Student: The target is a lipocalin family protein from Bacteroidota.

Target sequence: MKNIACCLFFCFLISCANPYDATLLLGKWKTDSWIENDSGKKFNNKMDFNFSDAEHYEIDYGSEKEKGKYWISNDFLHTIEEGKAEKKVKIISMSKDTFVFEMNRTGTLETVTLLKQ

Starting nanobody: QVQLVESGGGLVQAGGSLRLSCAASRSIFSDLDVGWYRQAPGKQRELVADITSSGIPDYADSVKGRFTIARDNAKNTAYLQMNSLKPEDTAVYYCNARSPKILGENLWGQGTQVTVSS

Co-folded model of the target and the binder:
């Protein structure tokens, strides 16, 4: 016996501390805005996410595509593109229709807002 | 290591033209979005023009119709053609090459001076 709660617990305690429900990500999302935080510059770049199941994602940047595995841990979305190093971005907010994350690109903070399709 | 080298700056009279070049040392340049920024003394760095890896340009309102951005991926080079130059275009011009991917490359050159005299 184990206390099933105890065995699940460490994962469960981490899960209980996680403010974000990853199932909200499932499906397709389009870029609504992409800005550089300090200047307020709006980038014209687009990224269309497809979280095709609980473990896999695809991103369409227009000129190229990225695919791999994803997960949420605490307030970070982690991705690992096939054959590449892991990346993580900070989740700012996530709801059934809006996903906002922040990334630090070599000392430059950028914020992306995606809308559920 | 990827390096960006700007060239083509200099002193020019108002109404004149200059062509800036931004050359990358490595072939990954074709995957990057390229932007030209400028910074005048006492001002913040501002975007002048950018061009996506697929060739879609965009311009700041202050330079539309006067400046043209282009890229030649075979030469790992981007260009900023600056026509009808005004004294307010005086600045250090910087090339930026930035990946459109999450957490991709973000590279800056050291800058080239453009001075427009009246």
């Amino acid at each position: 016996m184990k206390n099933i709660a105890c065995c699940l617990f460490f994962c469960f305690l981490i899960s209980c501390a996680n403010p974000y429900d990853a199932t909200l990500l499932l499906g397709k999302w389009k870029t609504d805005s992409w800005i550089e935080n300090d200047s307020g510059k709006k980038f014209n770049n687009k990224m269309d996410f497809n979280f095709s199941d609980a473990e896999h994602y695809e991103i369409d940047y227009g000129s190229e595509k990225e695919k791999g595995k994803y997960w949420i841990s605490n307030d970070f979305l982690h991705t690992i593109e096939e054959g590449k190093a892991e990346k993580k971005v900070k989740i700012i907010s996530m709801s059934k229709d809006t996903f906002v994350f922040e990334m630090n690109r070599t000392g430059t903070l950028e914020t992306v807002t995606l809308l559920k399709q | 290591q990827v390096q960006l080298v700007e060239s083509g700056g200099g002193l020019v009279q108002a109404g004149g033209s200059l062509r800036l070049s931004c050359a990358a040392s490595r072939s990954i340049f074709s995957d990057l979005d390229v932007g030209w920024y400028r910074q005048a003394p006492g001002k913040q760095r501002e975007l002048v023009a950018d061009i996506t890896s697929s060739g879609i340009p965009d311009y700041a309102d202050s330079v539309k119709g006067r400046f043209t951005i282009a890229r030649d991926n075979a030469k790992n080079t981007a260009y900023l053609q600056m026509n009808s130059l005004k004294p307010e275009d005086t600045a250090v011009y910087y090339c930026n090459a930035r990946s459109p991917k999450i957490l991709g490359e973000n590279l800056w050159g050291q800058g080239t001076q453009v001075t427009v005299s009246s």

Tutor: All structures and binding effects here are computed predictions, not laboratory measurements.

Student: Numbering each chain sequentially, what happens with Lys101 to Arg and Ile102 to Tyr in the nanobody's CDR3?

Tutor: The variant underperforms in silico. Originally, Lys101 forms a salt bridge with target Glu64, and Ile102 lies against target Met47, Phe49, Phe101 and Met103. The variant has no reliable pose, and neither change can be blamed alone.

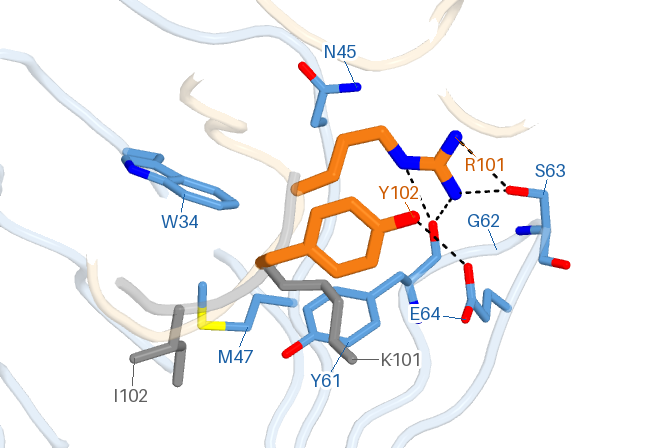
Lys101 to Arg and Ile102 to Tyr near target Met47, Tyr61 and Glu64, with old side chains gray, new ones orange and target residues blue. The close-ups each come from a single predicted structure, whose polar contacts are dashed; only those that persist from model to model count as bonds in the text.

Student: What about Asp31 to Lys in CDR1?

Tutor: It comes out ahead in the prediction and becomes the template for further changes. Asp31 sits near the target's similarly negative Glu64. Lysine only grazes that residue, so the gain probably reflects relief of repulsion.

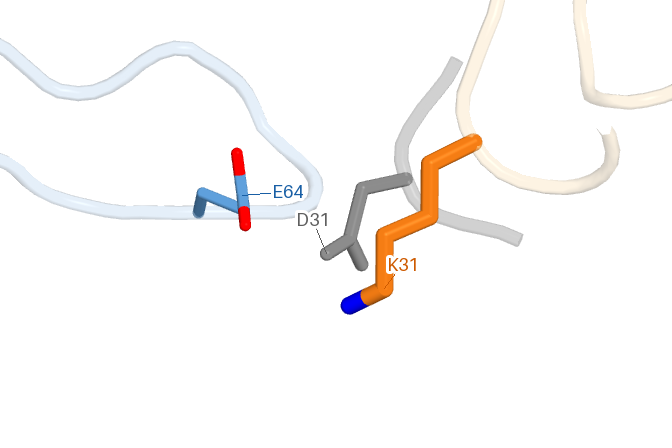
Asp31 to Lys beside target Glu64.

Student: And Asp33 to Asn in CDR1, with Arg98 to Tyr in CDR3?

Tutor: That is a poorer predicted binder. Both original residues hydrogen-bond to target Asn45, and Arg98 pairs with target Glu110. Tyrosine rests against target Lys41 and Phe43, but those polar links disappear, as does binder Asp50's salt bridge to Lys41. New contacts elsewhere apparently don't compensate.

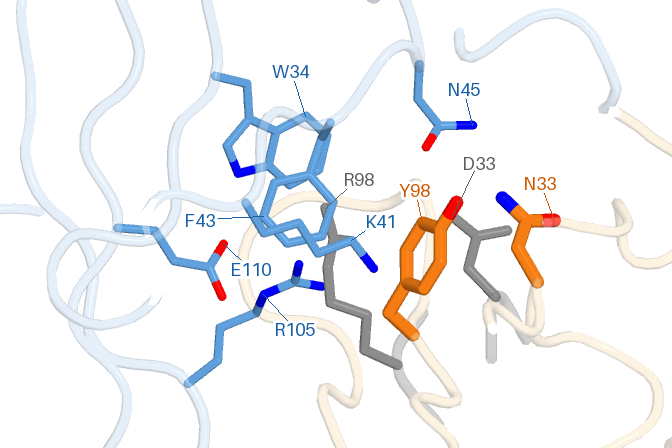
Asp33 to Asn and Arg98 to Tyr near target Lys41, Phe43, Asn45 and Glu110.

Student: Asn106 to Ser, in CDR3?

Tutor: Predicted binding is about the same, so the template stays. Serine still touches target Arg105 but loses the hydrogen bonds to its backbone and to target Thr108, suggesting they contribute little.

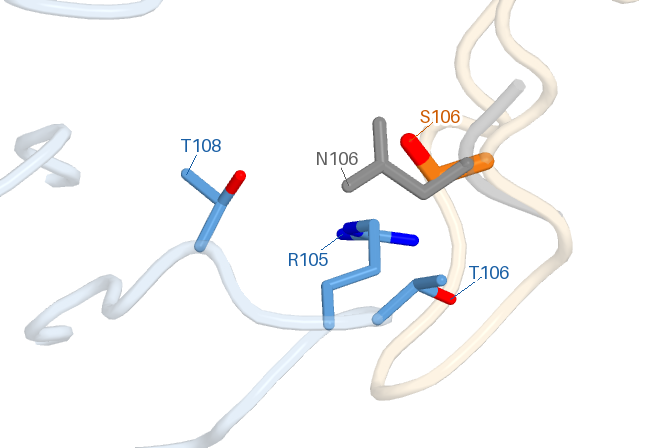
Asn106 to Ser beside target Arg105, Thr106 and Thr108.

Student: How does Ile102 to Tyr fare alone?

Tutor: It falls far behind in the prediction. Isoleucine nestles among the target's aromatic and methionine side chains, whereas tyrosine yields no dependable pose. The larger ring may not fit with the loop as it stands.

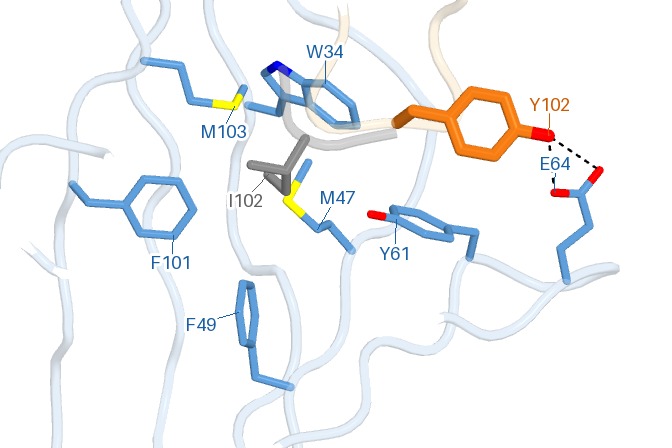
Ile102 to Tyr among target Trp34, Met47, Phe49, Tyr61, Phe101 and Met103.

Student: Suppose we combine Asp50 to Gln in CDR2, Arg98 to Met and Lys101 to Val?

Tutor: That is computed to be strongly unfavorable. In this template, those residues form salt bridges with target Lys41, Glu110 and Glu81, respectively. The neutral replacements leave the pose uncertain. Lost charge pairing is a plausible cause, though the individual effects are unresolved.

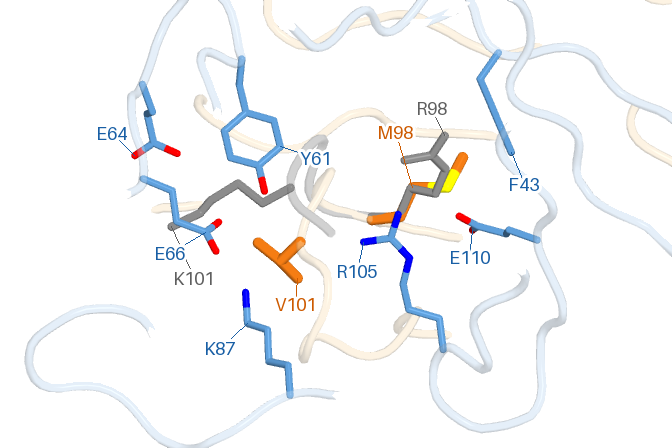
Arg98 to Met and Lys101 to Val, laid onto the earlier design's pose near target Tyr61, Glu64, Arg105 and Glu110.

Student: What does Pro100 to Leu do in CDR3?

Tutor: It outperforms the template in silico and is carried forward. Proline makes only glancing contact, while leucine packs against target Trp34, Phe43 and Asn45, probably covering the aromatic surface better. Binder Arg98 gains a salt bridge to target Glu36, although the hydrogen bonds to Asn45 and Lys101's link to target Glu81 go.

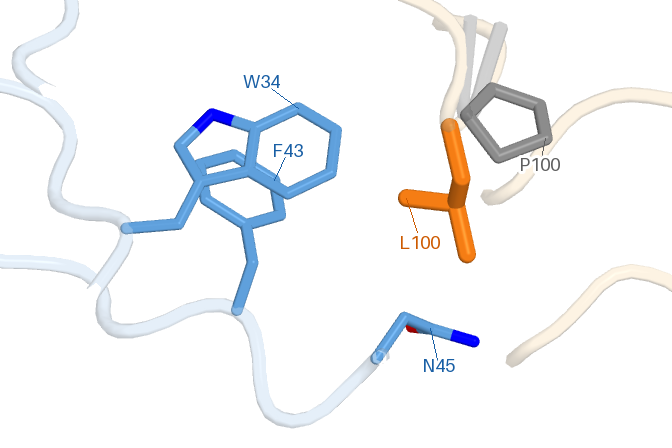
Pro100 to Leu beside target Trp34, Phe43 and Asn45.

Student: Then Lys101 to Ser with Ile102 to Val?

Tutor: Together they are expected to hurt badly. Serine loses lysine's salt bridge to target Glu64. Valine keeps touching the target's methionines but no longer reaches its Phe49 or Phe101. Either shortening could be responsible.

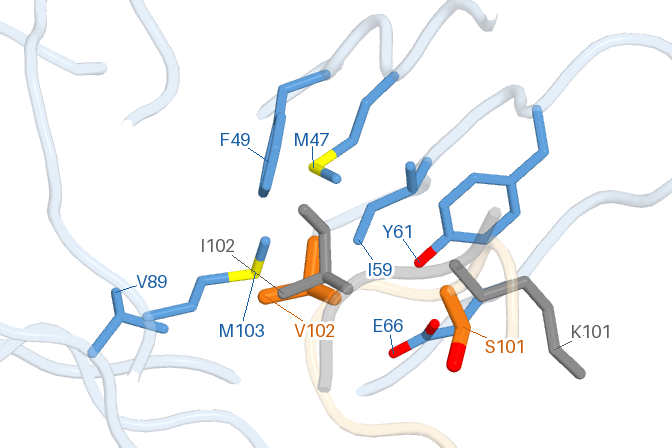
Lys101 to Ser and Ile102 to Val near target Met47, Phe49, Tyr61 and Met103.

Student: And Leu100 to Asn with Lys101 to Glu?

Tutor: This pair comes out behind in the prediction. Asparagine retains contact with target Asn45 but gives up Trp34 and Phe43, while glutamate turns attraction to target Glu64 into likely repulsion. Both could contribute.

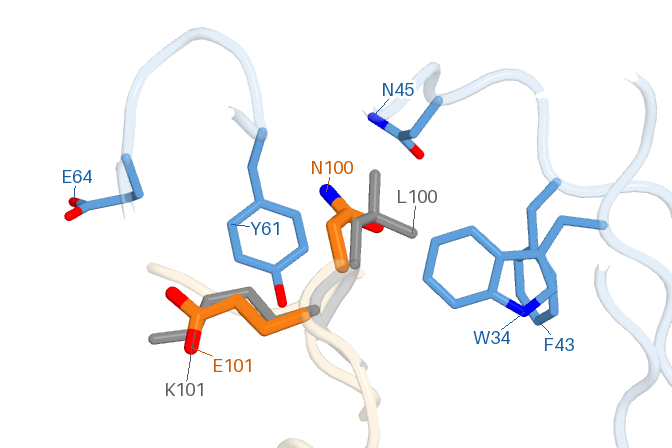
Leu100 to Asn and Lys101 to Glu near target Trp34, Phe43, Asn45 and Glu64.

Student: What about Leu103 to Glu in CDR3?

Tutor: It is computed to be unfavorable. Like leucine, glutamate lies against target Lys87, Val89 and Met103, and it adds a hydrogen bond to the target's Asn104 backbone. However, binder Ile102 trades target Phe101 and Met103 for Ile59 and Val89, so the cost may lie in disturbing this neighbor.

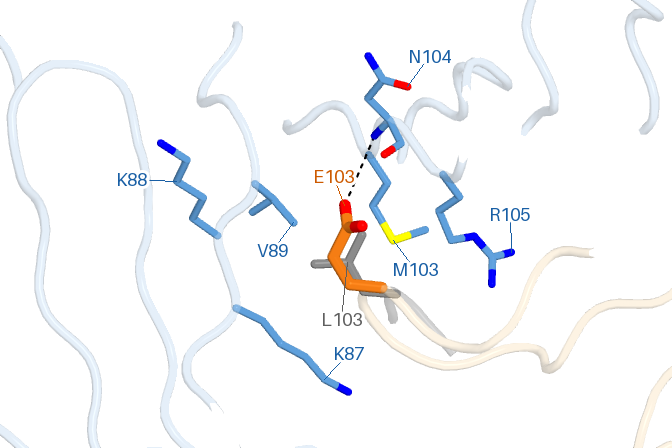
Leu103 to Glu near target Lys87, Val89, Met103 and Asn104.

Student: How about Leu100 to Pro, Lys101 to Arg and Ile102 to Tyr together?

Tutor: The variant underperforms severely in silico. It replaces leucine's aromatic packing, lysine's charge pair and isoleucine's hydrophobic fit at once. No trustworthy pose emerges to show what takes their place.

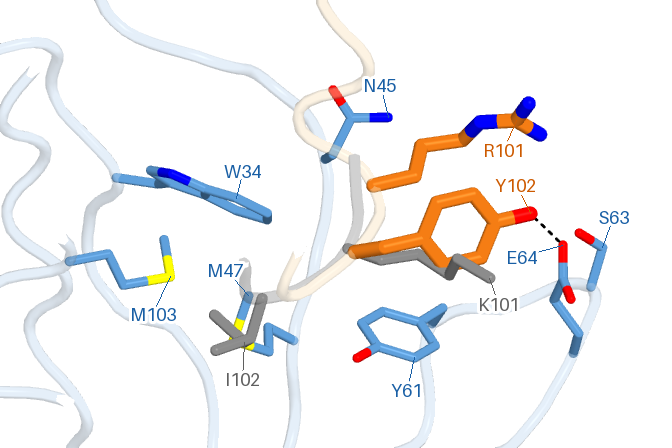
Lys101 to Arg and Ile102 to Tyr near target Trp34, Met47, Tyr61 and Glu64.

Student: And Phe29 to Leu in CDR1, Ser53 to Ile in CDR2, and Ile102 to Tyr?

Tutor: This is a better predicted binder and our new template. Tyrosine keeps isoleucine's contacts with target Met47, Phe49 and Phe101, leaves Met103, and reaches Ile59, Val89 and Thr79. It also hydrogen-bonds to Thr79, as suits a ring with a polar tip.

Positions 29 and 53 make no consistent target contact, though they could act indirectly. All the earlier tyrosine variants had Pro100, so Leu100 may let the ring fit, but no variant isolates that effect.

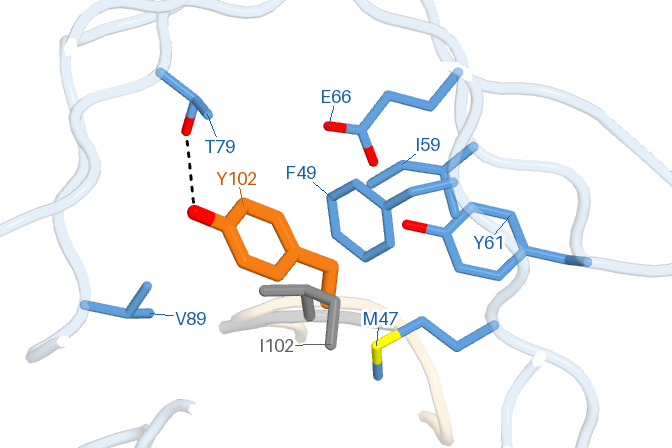
Ile102 to Tyr among target Met47, Phe49, Ile59, Thr79 and Val89.

Student: What happens with Lys31 to Ser and Leu103 to Glu?

Tutor: The prediction puts it ahead, and both changes join the template. Neither residue at 31 holds a lasting contact, and glutamate touches the same target Lys87, Val89 and Met103 as leucine, so the contacts don't explain the gain. Glutamate may be better tolerated beside Tyr102, or serine may be responsible.

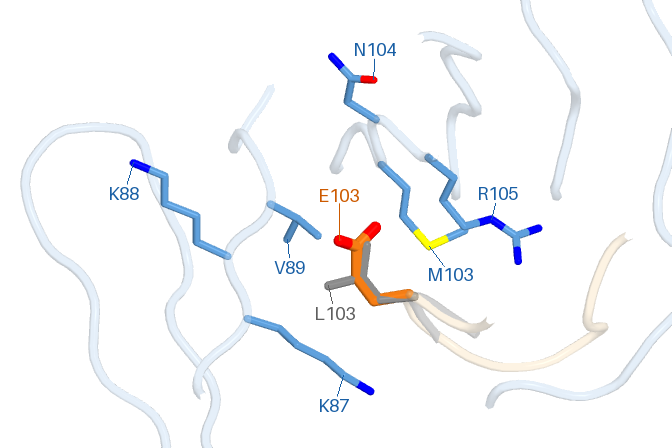
Leu103 to Glu beside target Lys87, Val89 and Met103.

Student: Ser99 to Arg in CDR3, with Leu100 to Ala?

Tutor: That makes a much poorer predicted binder. Position 99 keeps its backbone hydrogen bond to target Arg105, but alanine loses target Phe43, and binder Arg98 loses its pairing with target Glu36. Reduced packing may matter, though the new arginine could also be at fault.

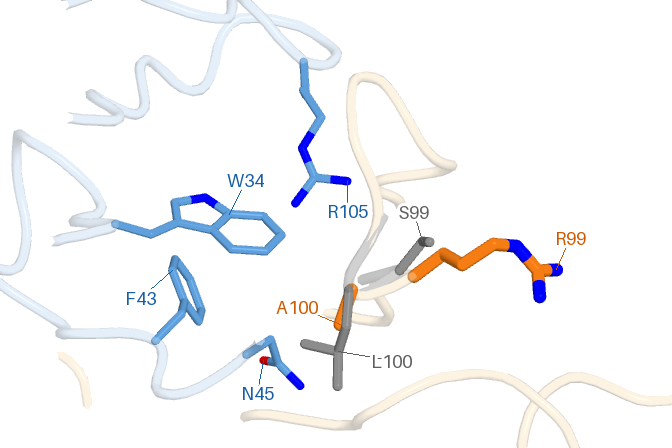
Ser99 to Arg and Leu100 to Ala near target Phe43, Asn45 and Arg105.

Student: What of Ser99 to Val, Tyr102 to Lys and Gly104 to Tyr, all in CDR3?

Tutor: They are expected to hurt greatly, and no convincing pose remains. In the template, Ser99 and Gly104 hydrogen-bond through the backbone to target Arg105. Added bulk might disrupt that approach, while lysine probably suits Tyr102's mostly hydrophobic surroundings poorly.

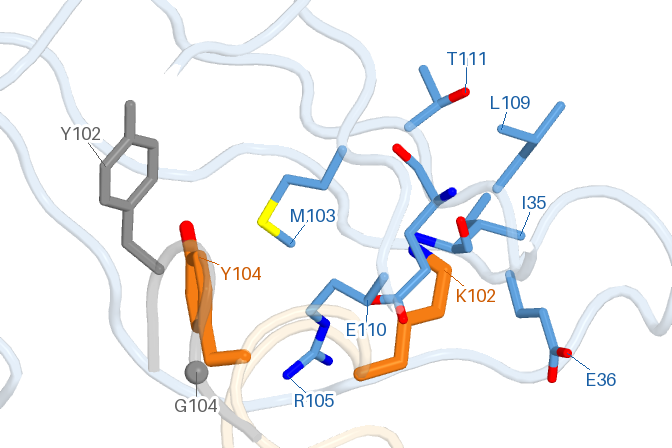
Tyr102 to Lys and Gly104 to Tyr, laid onto the earlier design's pose near target Met103, Arg105 and Glu110.

Student: And Asn106 to Phe?

Tutor: It comes out roughly level in silico, and we keep asparagine. The ring replaces hydrogen bonds with packing against target Arg105, Thr106 and Thr108, while binder Asp58 gains a salt bridge to target Lys41. As with serine, the position seems tolerant.

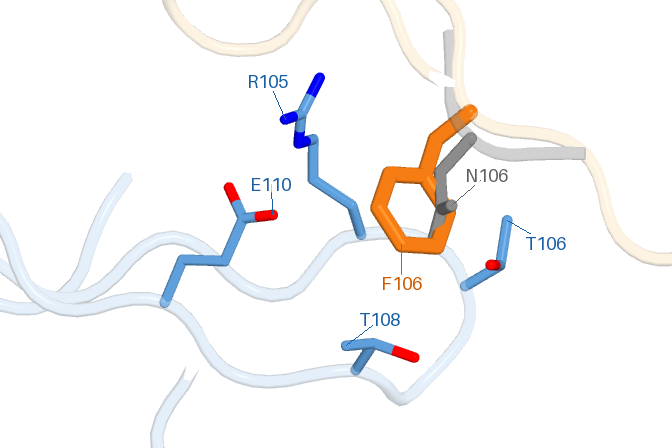
Asn106 to Phe beside target Arg105, Thr106 and Thr108.

Student: How do Ser99 to Ala, Leu100 to Gly and Tyr102 to Arg fare?

Tutor: They underperform by a wide margin in silico. Alanine preserves the backbone bond, but glycine loses target Phe43. Arginine pairs with target Glu66 and still hydrogen-bonds to Thr79, yet gives up Phe49, Val89 and Phe101. Binder Arg98 and Glu103 lose contacts too. The new salt bridge apparently cannot offset these losses.

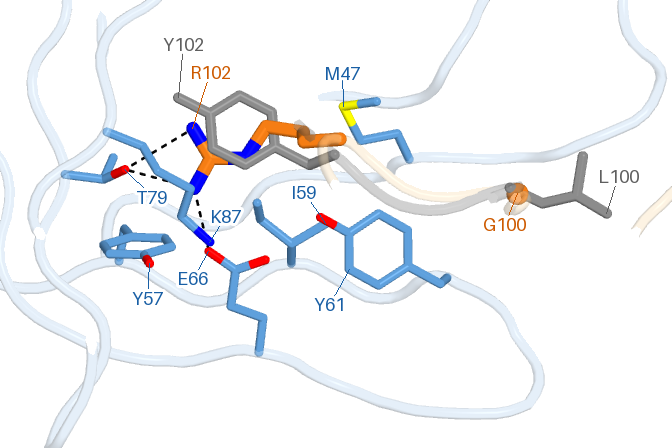
Leu100 to Gly and Tyr102 to Arg near target Met47, Ile59, Glu66 and Thr79.

Student: What about Lys101 to Arg alone?

Tutor: It is computed to be unfavorable. Arginine keeps the salt bridge to target Glu64 and adds others to Glu66 and Glu81. But it stops packing against Glu64 and approaches the target's positive Lys84, while binder Glu103 loses target Val89. Fit may matter more here than extra charge pairs.

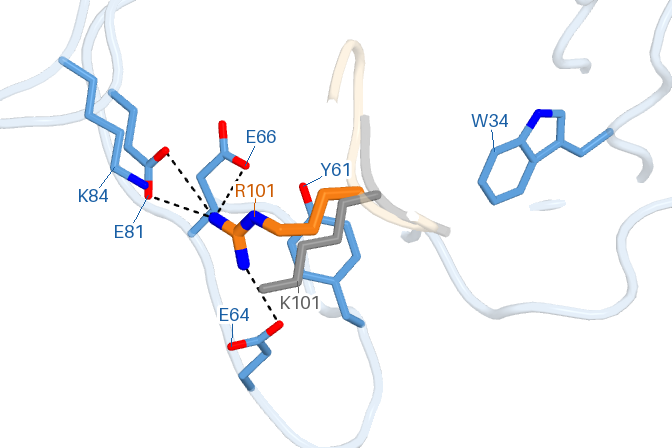
Lys101 to Arg near target Tyr61, Glu64, Glu66, Glu81 and Lys84.

Student: Which design is best overall?

Tutor: The template carrying Leu29, Ser31, Ile53, Leu100, Tyr102 and Glu103. It is a far better predicted binder than the start, with a confidently modelled interface.

Its sequence: QVQLVESGGGLVQAGGSLRLSCAASRSILSSLDVGWYRQAPGKQRELVADITISGIPDYADSVKGRFTIARDNAKNTAYLQMNSLKPEDTAVYYCNARSLKYEGENLWGQGTQVTVSS

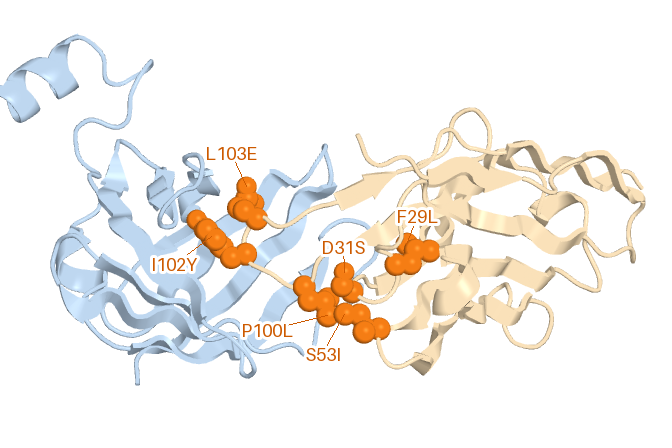
The whole final complex, with the target pale blue, the binder pale orange and side chains differing from the start as orange spheres.

Student: So what does this target want from a binder?

Tutor: The predictions favor an interface carried by CDR3. They favor arginine at 98 for target Glu36 and Glu110, leucine at 100 against target Phe43, and lysine at 101 beside target Tyr61 and Glu64. At 102 they favor a large, mostly hydrophobic residue near target Met47, Phe49 and Phe101. Tyrosine also reaches target Thr79, but is favored only alongside Leu29, Ile53 and Leu100.

Small residues at 99 and 104 seem to suit backbone bonding to target Arg105. Glutamate at 103 appears to depend on context, and 106 is permissive. The predictions argue against aspartate at 31 or glutamate at 101 near target Glu64, against stripping the interface's charge pairs, and against shrinking 100 or 102 or trading their hydrophobic packing for charge.